Designing a minibinder against a MoaD/ThiS family protein from the TACK group

Target sequence: MLVNIKFVGRTRELSGTGELQLHIPGAAKVTLRDVISALRERGVRVDAEEPGVLVLVNGRNASFIKGLDTEVDDKSEVVIAYFSGGG

Starting binder: SARGRRAIRDARDNERVTLQYLRKAKNYPAAEIAQNIGKVRRGRRSLLREIRRLRRAPDRNDPETQRQIRTLKRLVRKFDRLIRRLKREVRRAQ

In silico complex, binder last:
Amino acid sequence: MLVNIKFVGRTRELSGTGELQLHIPGAAKVTLRDVISALRERGVRVDAEEPGVLVLVNGRNASFIKGLDTEVDDKSEVVIAYFSGGG
Amino acid sequence: SARGRRAIRDARDNERVTLQYLRKAKNYPAAEIAQNIGKVRRGRRSLLREIRRLRRAPDRNDPETQRQIRTLKRLVRKFDRLIRRLKREVRRAQ
């Protein structure tokens, strides 16, 4: 399954790009947790629970869907934004 | 300064994401919008911290650095306006 990820703010530097199409093999159901794990395997480390990080799935704050258990598919827009800068 | 350029780019990205969220916020519950206000406030605090760092940097008197500080201050004001708009949406949703 190919999942489309947009990186906003400081997370662009982590990914090396503003947008990434992420391949997640197999599973009938892919979650935000699977997305975070797959990003980590590619060297893109994101802590979705860090207070300055906002994760939107189809424009909704993922914490108000199912958090890391939020389901995604190839039609989902996943935005990972970082509002907390250095320090 | 490279630090100032990155801070400006990041803040403009976060403003854009927040504006996109605001366009849809009338459909969202108050508690979600309130949590997103918290994220924007963190961003505002981060901008203020970046301004302080630029003011203490060795190149603080360079014209480019001074322009970056002014731009960041404008962005702080934009974040304040975003927070006010999000608060209005929280009141509407309650």

All structures here were modelled, so every effect on binding is a prediction rather than a measurement.

1. The first trial combined R9W and D10Q in the binder's helix 1 with S46D in helix 2. R9 had grazed target R12, D10 had rested on target G9 near the like-charged E13, and S46 had brushed target F83 and S84. Applied to the starting design, the set was predicted to disfavor binding. Q10 hydrogen-bonded to target E13, but W9 and D46 made only glancing contact, and binder G43 lost its backbone hydrogen bond to target F83. Relieving the charge repulsion apparently did not offset the other changes.

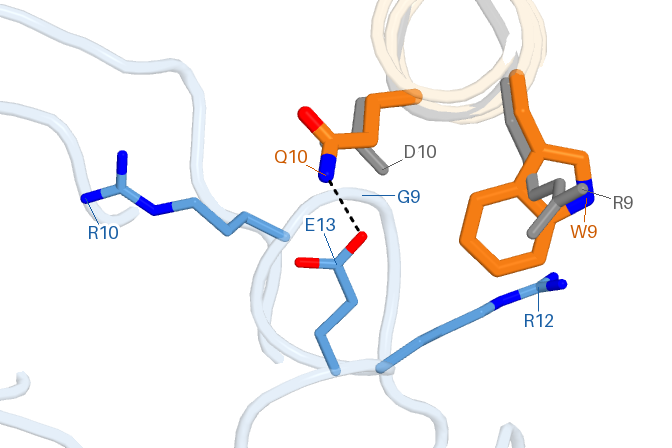
D10Q and R9W near target G9, R10, R12 and E13, with old side chains gray, new ones orange and target residues blue. Only one of the repeated predictions is pictured each time, with dashes for its possible hydrogen bonds; the text follows the consensus of the predictions, so the two can differ.

2. Next came V17F in helix 1 and R92K in helix 3. V17 had touched target V8, while R92 had no lasting contact. Compared with the starting design, this binder showed a predicted gain in affinity and became the current lead. F17 spread across target V8, L54, L56, V79, A81 and F83, and K92 stayed clear. Fuller coverage of this hydrophobic patch was the likely reason, although neither replacement was tried alone.

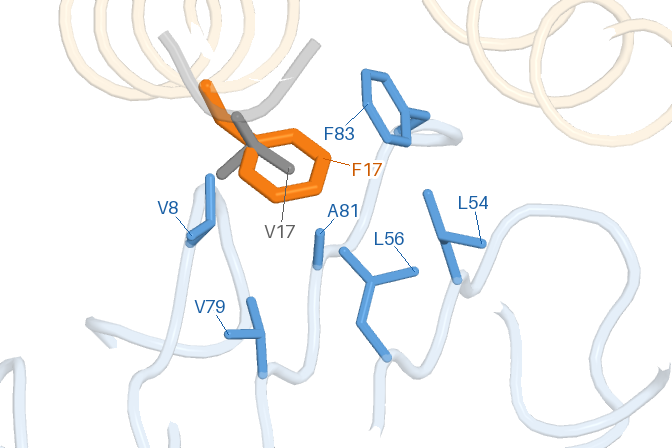
V17F among target V8, L54, L56, V79, A81 and F83.

3. G4A replaced a helix 1 glycine that lay outside the interface. Binding-wise, the modelled variant was essentially unchanged and was not kept. Alanine generally suits a helix better than glycine, but A4 did not reach the target either.

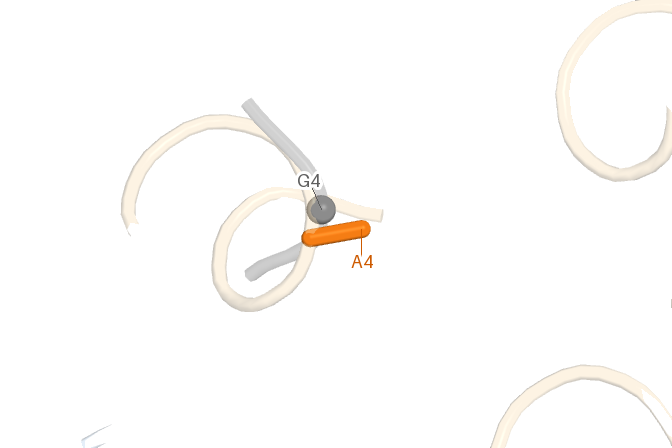
G4A, with no target residue close enough to draw.

4. N36A shortened a helix 2 residue that had leaned on target L54 and hydrogen-bonded to target N61. Applied to the current lead, it was predicted to favor binding and was carried forward. A36 made no steady contact, while binder Y21 regained a contact with target L56 lost in trial 2. The contacts did not fully explain the gain. Perhaps burying an amide beside a leucine had cost more than its hydrogen bond returned.

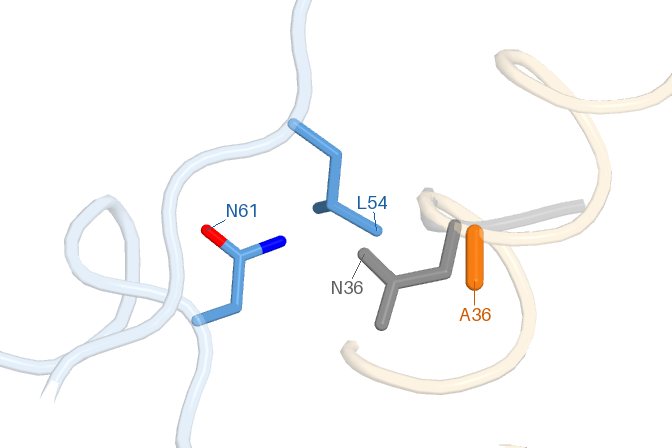
N36A beside target L54 and N61.

5. G4A was paired with E89A in helix 3, and neither old residue had engaged the target. Compared with the current lead, the binder showed no real change in predicted affinity, so the lead stood. Both alanines also stayed out of the interface.

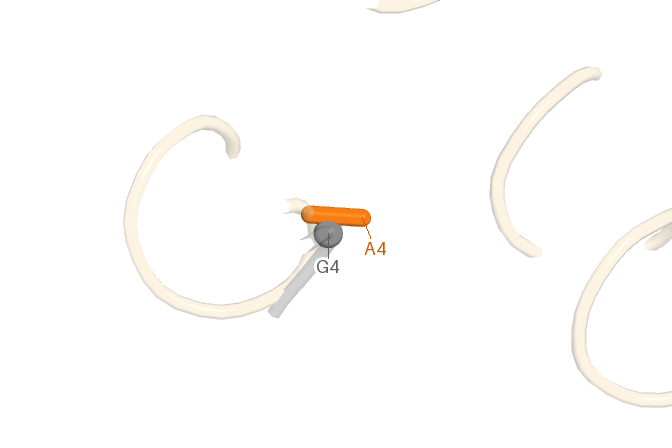
G4A, with no target residue within drawing range.

6. This trial combined G4A, R42F in helix 2 and F79Y in helix 3. Of the old residues, only R42 had held a contact, with target P51. Binding-wise, the variant was predicted to be improved, and it became the current lead with all three replacements. F42 lay against target P51, G52 and F83, Y79 brushed target F83, and A4 remained free. An aromatic ring suits a proline and phenylalanine surface, making R42F the likeliest contributor, though it was not separated from F79Y.

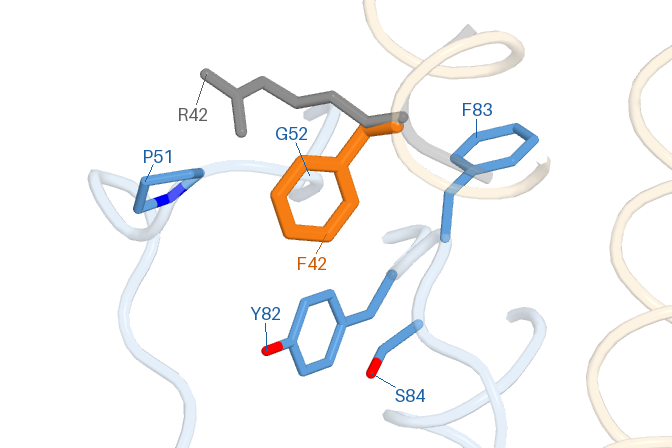
R42F near target P51, G52, Y82, F83 and S84.

7. R3Q in helix 1 came with E32K and Q35E in helix 2. R3 had skimmed target G86 and G87. E32 had formed a salt bridge with target R60 and a hydrogen bond to the N61 backbone, while Q35 had hydrogen-bonded to N61, and both had touched target F64. Applied to the current lead, the set was predicted to disfavor binding strongly. Q3 met target G86, but K32 disengaged, E35 only grazed target S63, and binder Y21 and Y28 lost their contacts. Placing a positive charge opposite target R60 probably loosened this end of the interface.

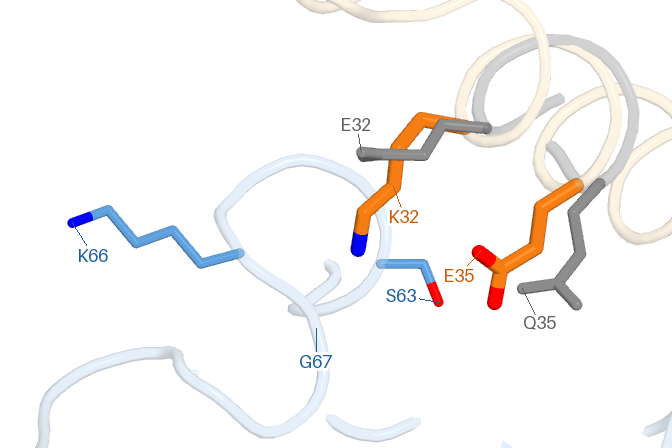
E32K and Q35E near target S63, K66 and G67, with the old binder laid onto the new pose.

8. F17M replaced the binder ring covering the hydrophobic patch around target V8, L54 and L56. Compared with the current lead, predicted affinity hardly changed, and F17 was retained. M17 contacted only target V8 and F83, which suggested that a long, flexible hydrophobic side chain could serve without matching the ring's reach.

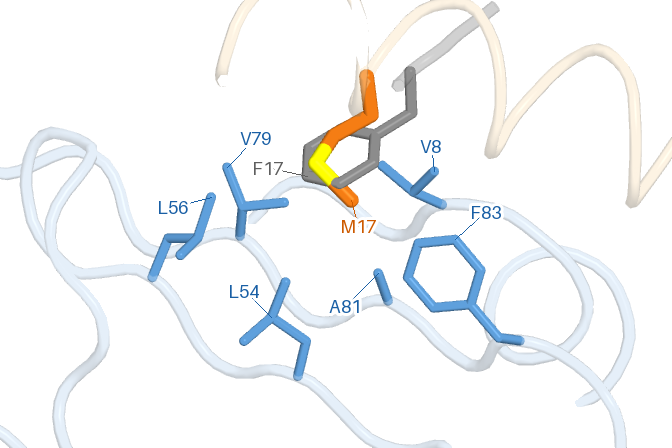
F17M among target V8, L54, L56, V79, A81 and F83.

9. R6Q, D10N and F17Y all fell in helix 1. R6 had touched target E13 near the like-charged R10, D10 had sat on target G9 near E13, and F17 had covered the hydrophobic patch. Binding-wise, the modelled variant was about the same and was not adopted. N10 hydrogen-bonded to target E13 and the G85 backbone, and Y17 still met target V8, L56 and V79, but binder R9 lost a salt bridge to target E13. Gains and losses may have cancelled.

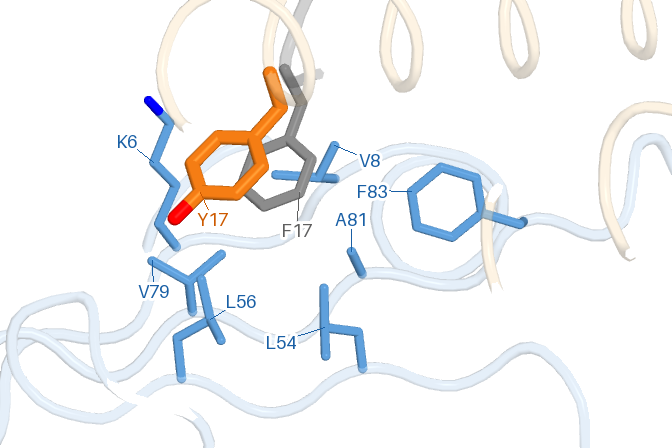
F17Y near target K6, V8, L54, L56, V79, A81 and F83.

10. F17H, Y21H and E32R changed the binder's ring on the hydrophobic patch, its contact with target L56 and its salt bridge to target R60. Applied to the current lead, they were predicted to disfavor binding severely. The complex could not be modelled reliably, so the new contacts were unknown. Polar histidines on a greasy surface and an arginine facing an arginine were both plausible causes.

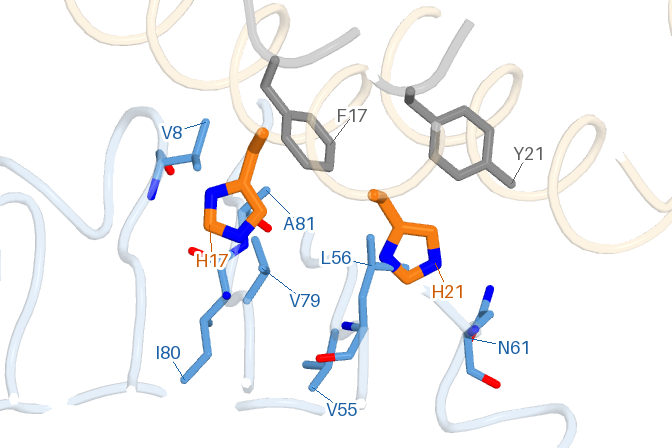
F17H and Y21H near target V8, L56, V79 and A81, with the variant laid onto the earlier design's pose.

11. N14H in helix 1 was combined with F42N and S46D. N14 had hydrogen-bonded to the target Y82 backbone and touched F83, F42 had covered target P51, G52 and F83, and S46 had rested on target S84 and G85. Compared with the current lead, this binder showed a large predicted loss of affinity. No dependable pose emerged. Disturbing polar and nonpolar contacts together around target F83 may have been too much.

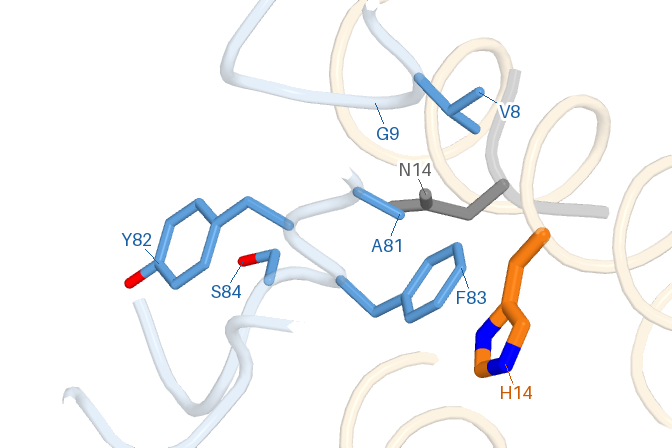
N14H near target V8, G9, Y82, F83 and S84.

12. A7L and T18A in helix 1 came with K39H in helix 2. A7 had met target G85, and T18 had grazed target F83. K39 had run along target G52, V53, L54 and F83, hydrogen-bonding to the V53 backbone. Binding-wise, the variant was predicted to be impaired. H39 kept most of that packing but lost the hydrogen bond, L7 only brushed target S84, and A18 made no contact. Histidine may have lacked lysine's reach, though the other replacements could also have contributed.

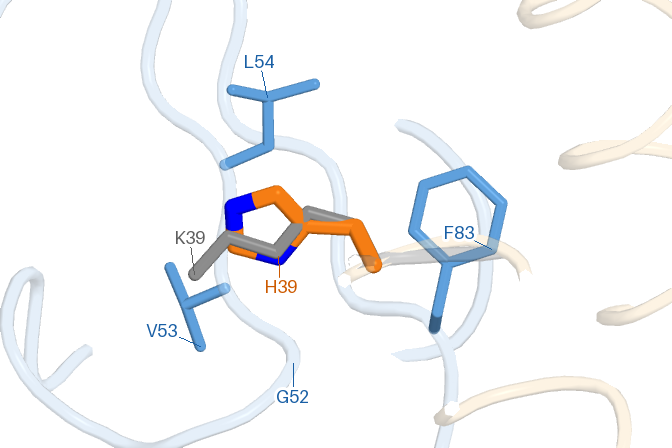
K39H beside target G52, V53, L54 and F83.

13. D10Q, N14G and E32I altered the binder's contact with target G9, its hydrogen bond to target Y82 and its salt bridge with target R60. Applied to the current lead, they were predicted to disfavor binding heavily. Q10 touched target G9, R10 and E13, but G14 scarcely met the target and I32 kept only target F64. Losing polar anchors on both helices was the likely cause.

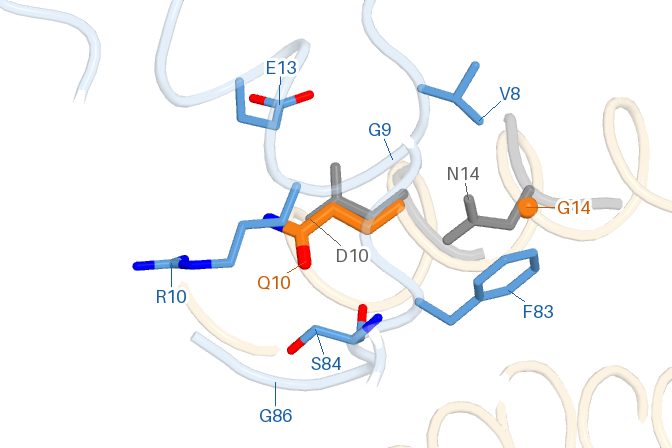
D10Q and N14G near target V8, G9, R10, E13 and F83.

14. N14R, F42Y and G43V surrounded target F83, which N14 and F42 had pressed against and G43 had grazed. Compared with the current lead, predicted affinity dropped sharply. R14 kept the hydrogen bond to target Y82 and added one to S84, and V43 met target F83. However, Y42 lost target P51 and G52, and binder R6 and R9 let go of target E13. The extra bulk may have shifted the helices out of place.

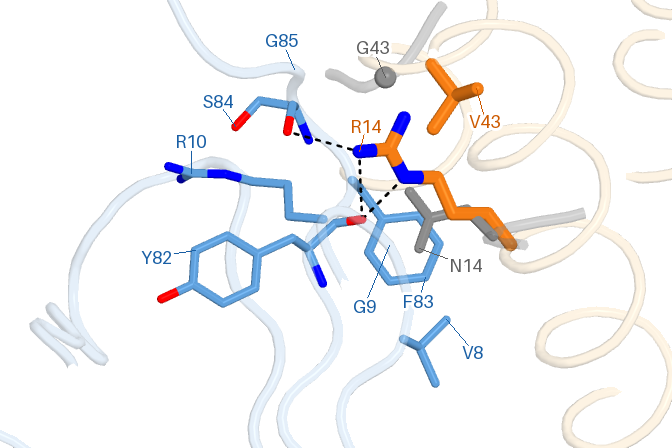
N14R and G43V near target V8, G9, Y82, F83 and S84.

15. D13F and F17G both lay in helix 1. D13 had formed a salt bridge with target R12 and a hydrogen bond to the target G9 backbone, while F17 had filled the hydrophobic patch. Binding-wise, the variant was predicted to be badly impaired. Its placement on the target was uncertain, but phenylalanine could not have made aspartate's polar bonds, and glycine probably left the patch bare.

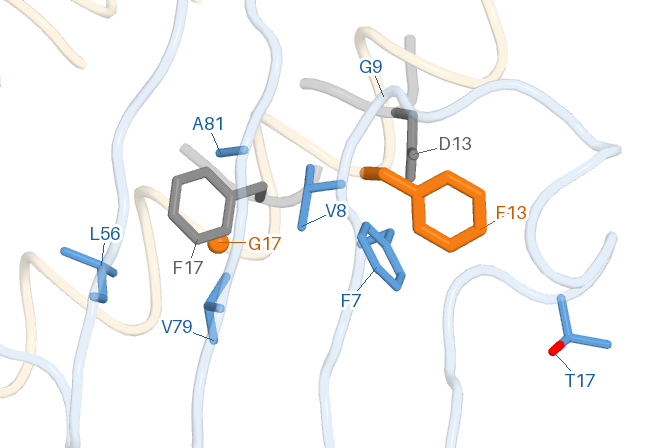
D13F and F17G near target F7, V8, G9, L56, V79 and A81.

16. R6A was combined with A31P and Q35E in helix 2. R6 had touched target E13, A31 and Q35 had rested on target F64, and Q35 had hydrogen-bonded to target N61. Applied to the current lead, the set was predicted to be roughly binding-neutral and was not kept. A6 disengaged, while P31 and E35 still met target F64. Proline was probably tolerated because it sat near the start of the helix. Tolerance of Q35E here also pointed toward E32K as the main problem in trial 7.

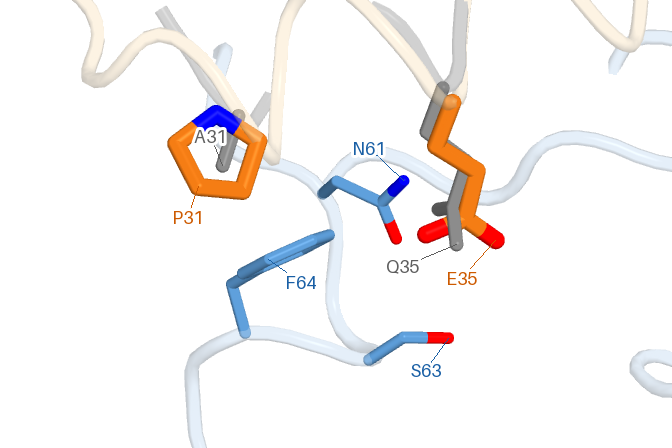
Q35E and A31P near target N61, S63 and F64.

The best design came from trial 6. It carried G4A, V17F, N36A, R42F, F79Y and R92K, and was predicted to bind far better than the starting binder, with a confidently modelled interface.

Final binder: SARARRAIRDARDNERFTLQYLRKAKNYPAAEIAQAIGKVRFGRRSLLREIRRLRRAPDRNDPETQRQIRTLKRLVRKYDRLIRRLKREVRKAQ

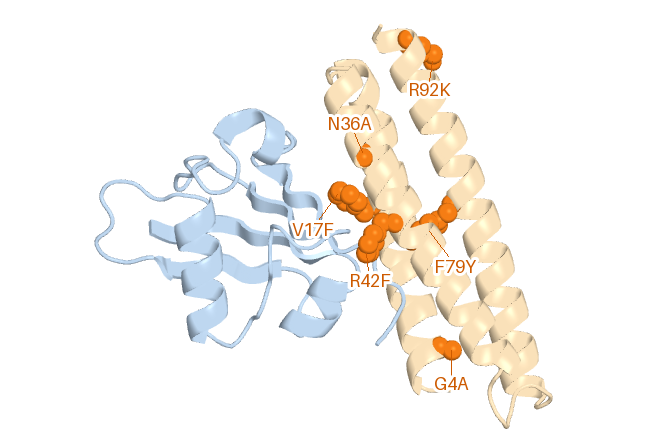
The final complex, with the target pale blue, the binder pale orange and side chains that differ from the start as orange spheres.

For this target, the predictions favored a large, mostly nonpolar side chain at binder position 17 (phenylalanine, with methionine or tyrosine tolerated) over the patch around target V8. They also favored alanine over asparagine at binder 36 and, less certainly, phenylalanine at 42 against target P51 and F83. Around that core, the better designs kept binder D13 paired with target R12, E32 with target R60, N14 with the target Y82 backbone and K39 with the target V53 backbone, although these were only tested in combinations. Binder positions 4, 6, 31, 35 and 89 looked permissive. The predictions argued against a positive charge at binder 32, glycine or histidine at 17, removing the polar anchors, and crowding target F83 from positions 14 and 43.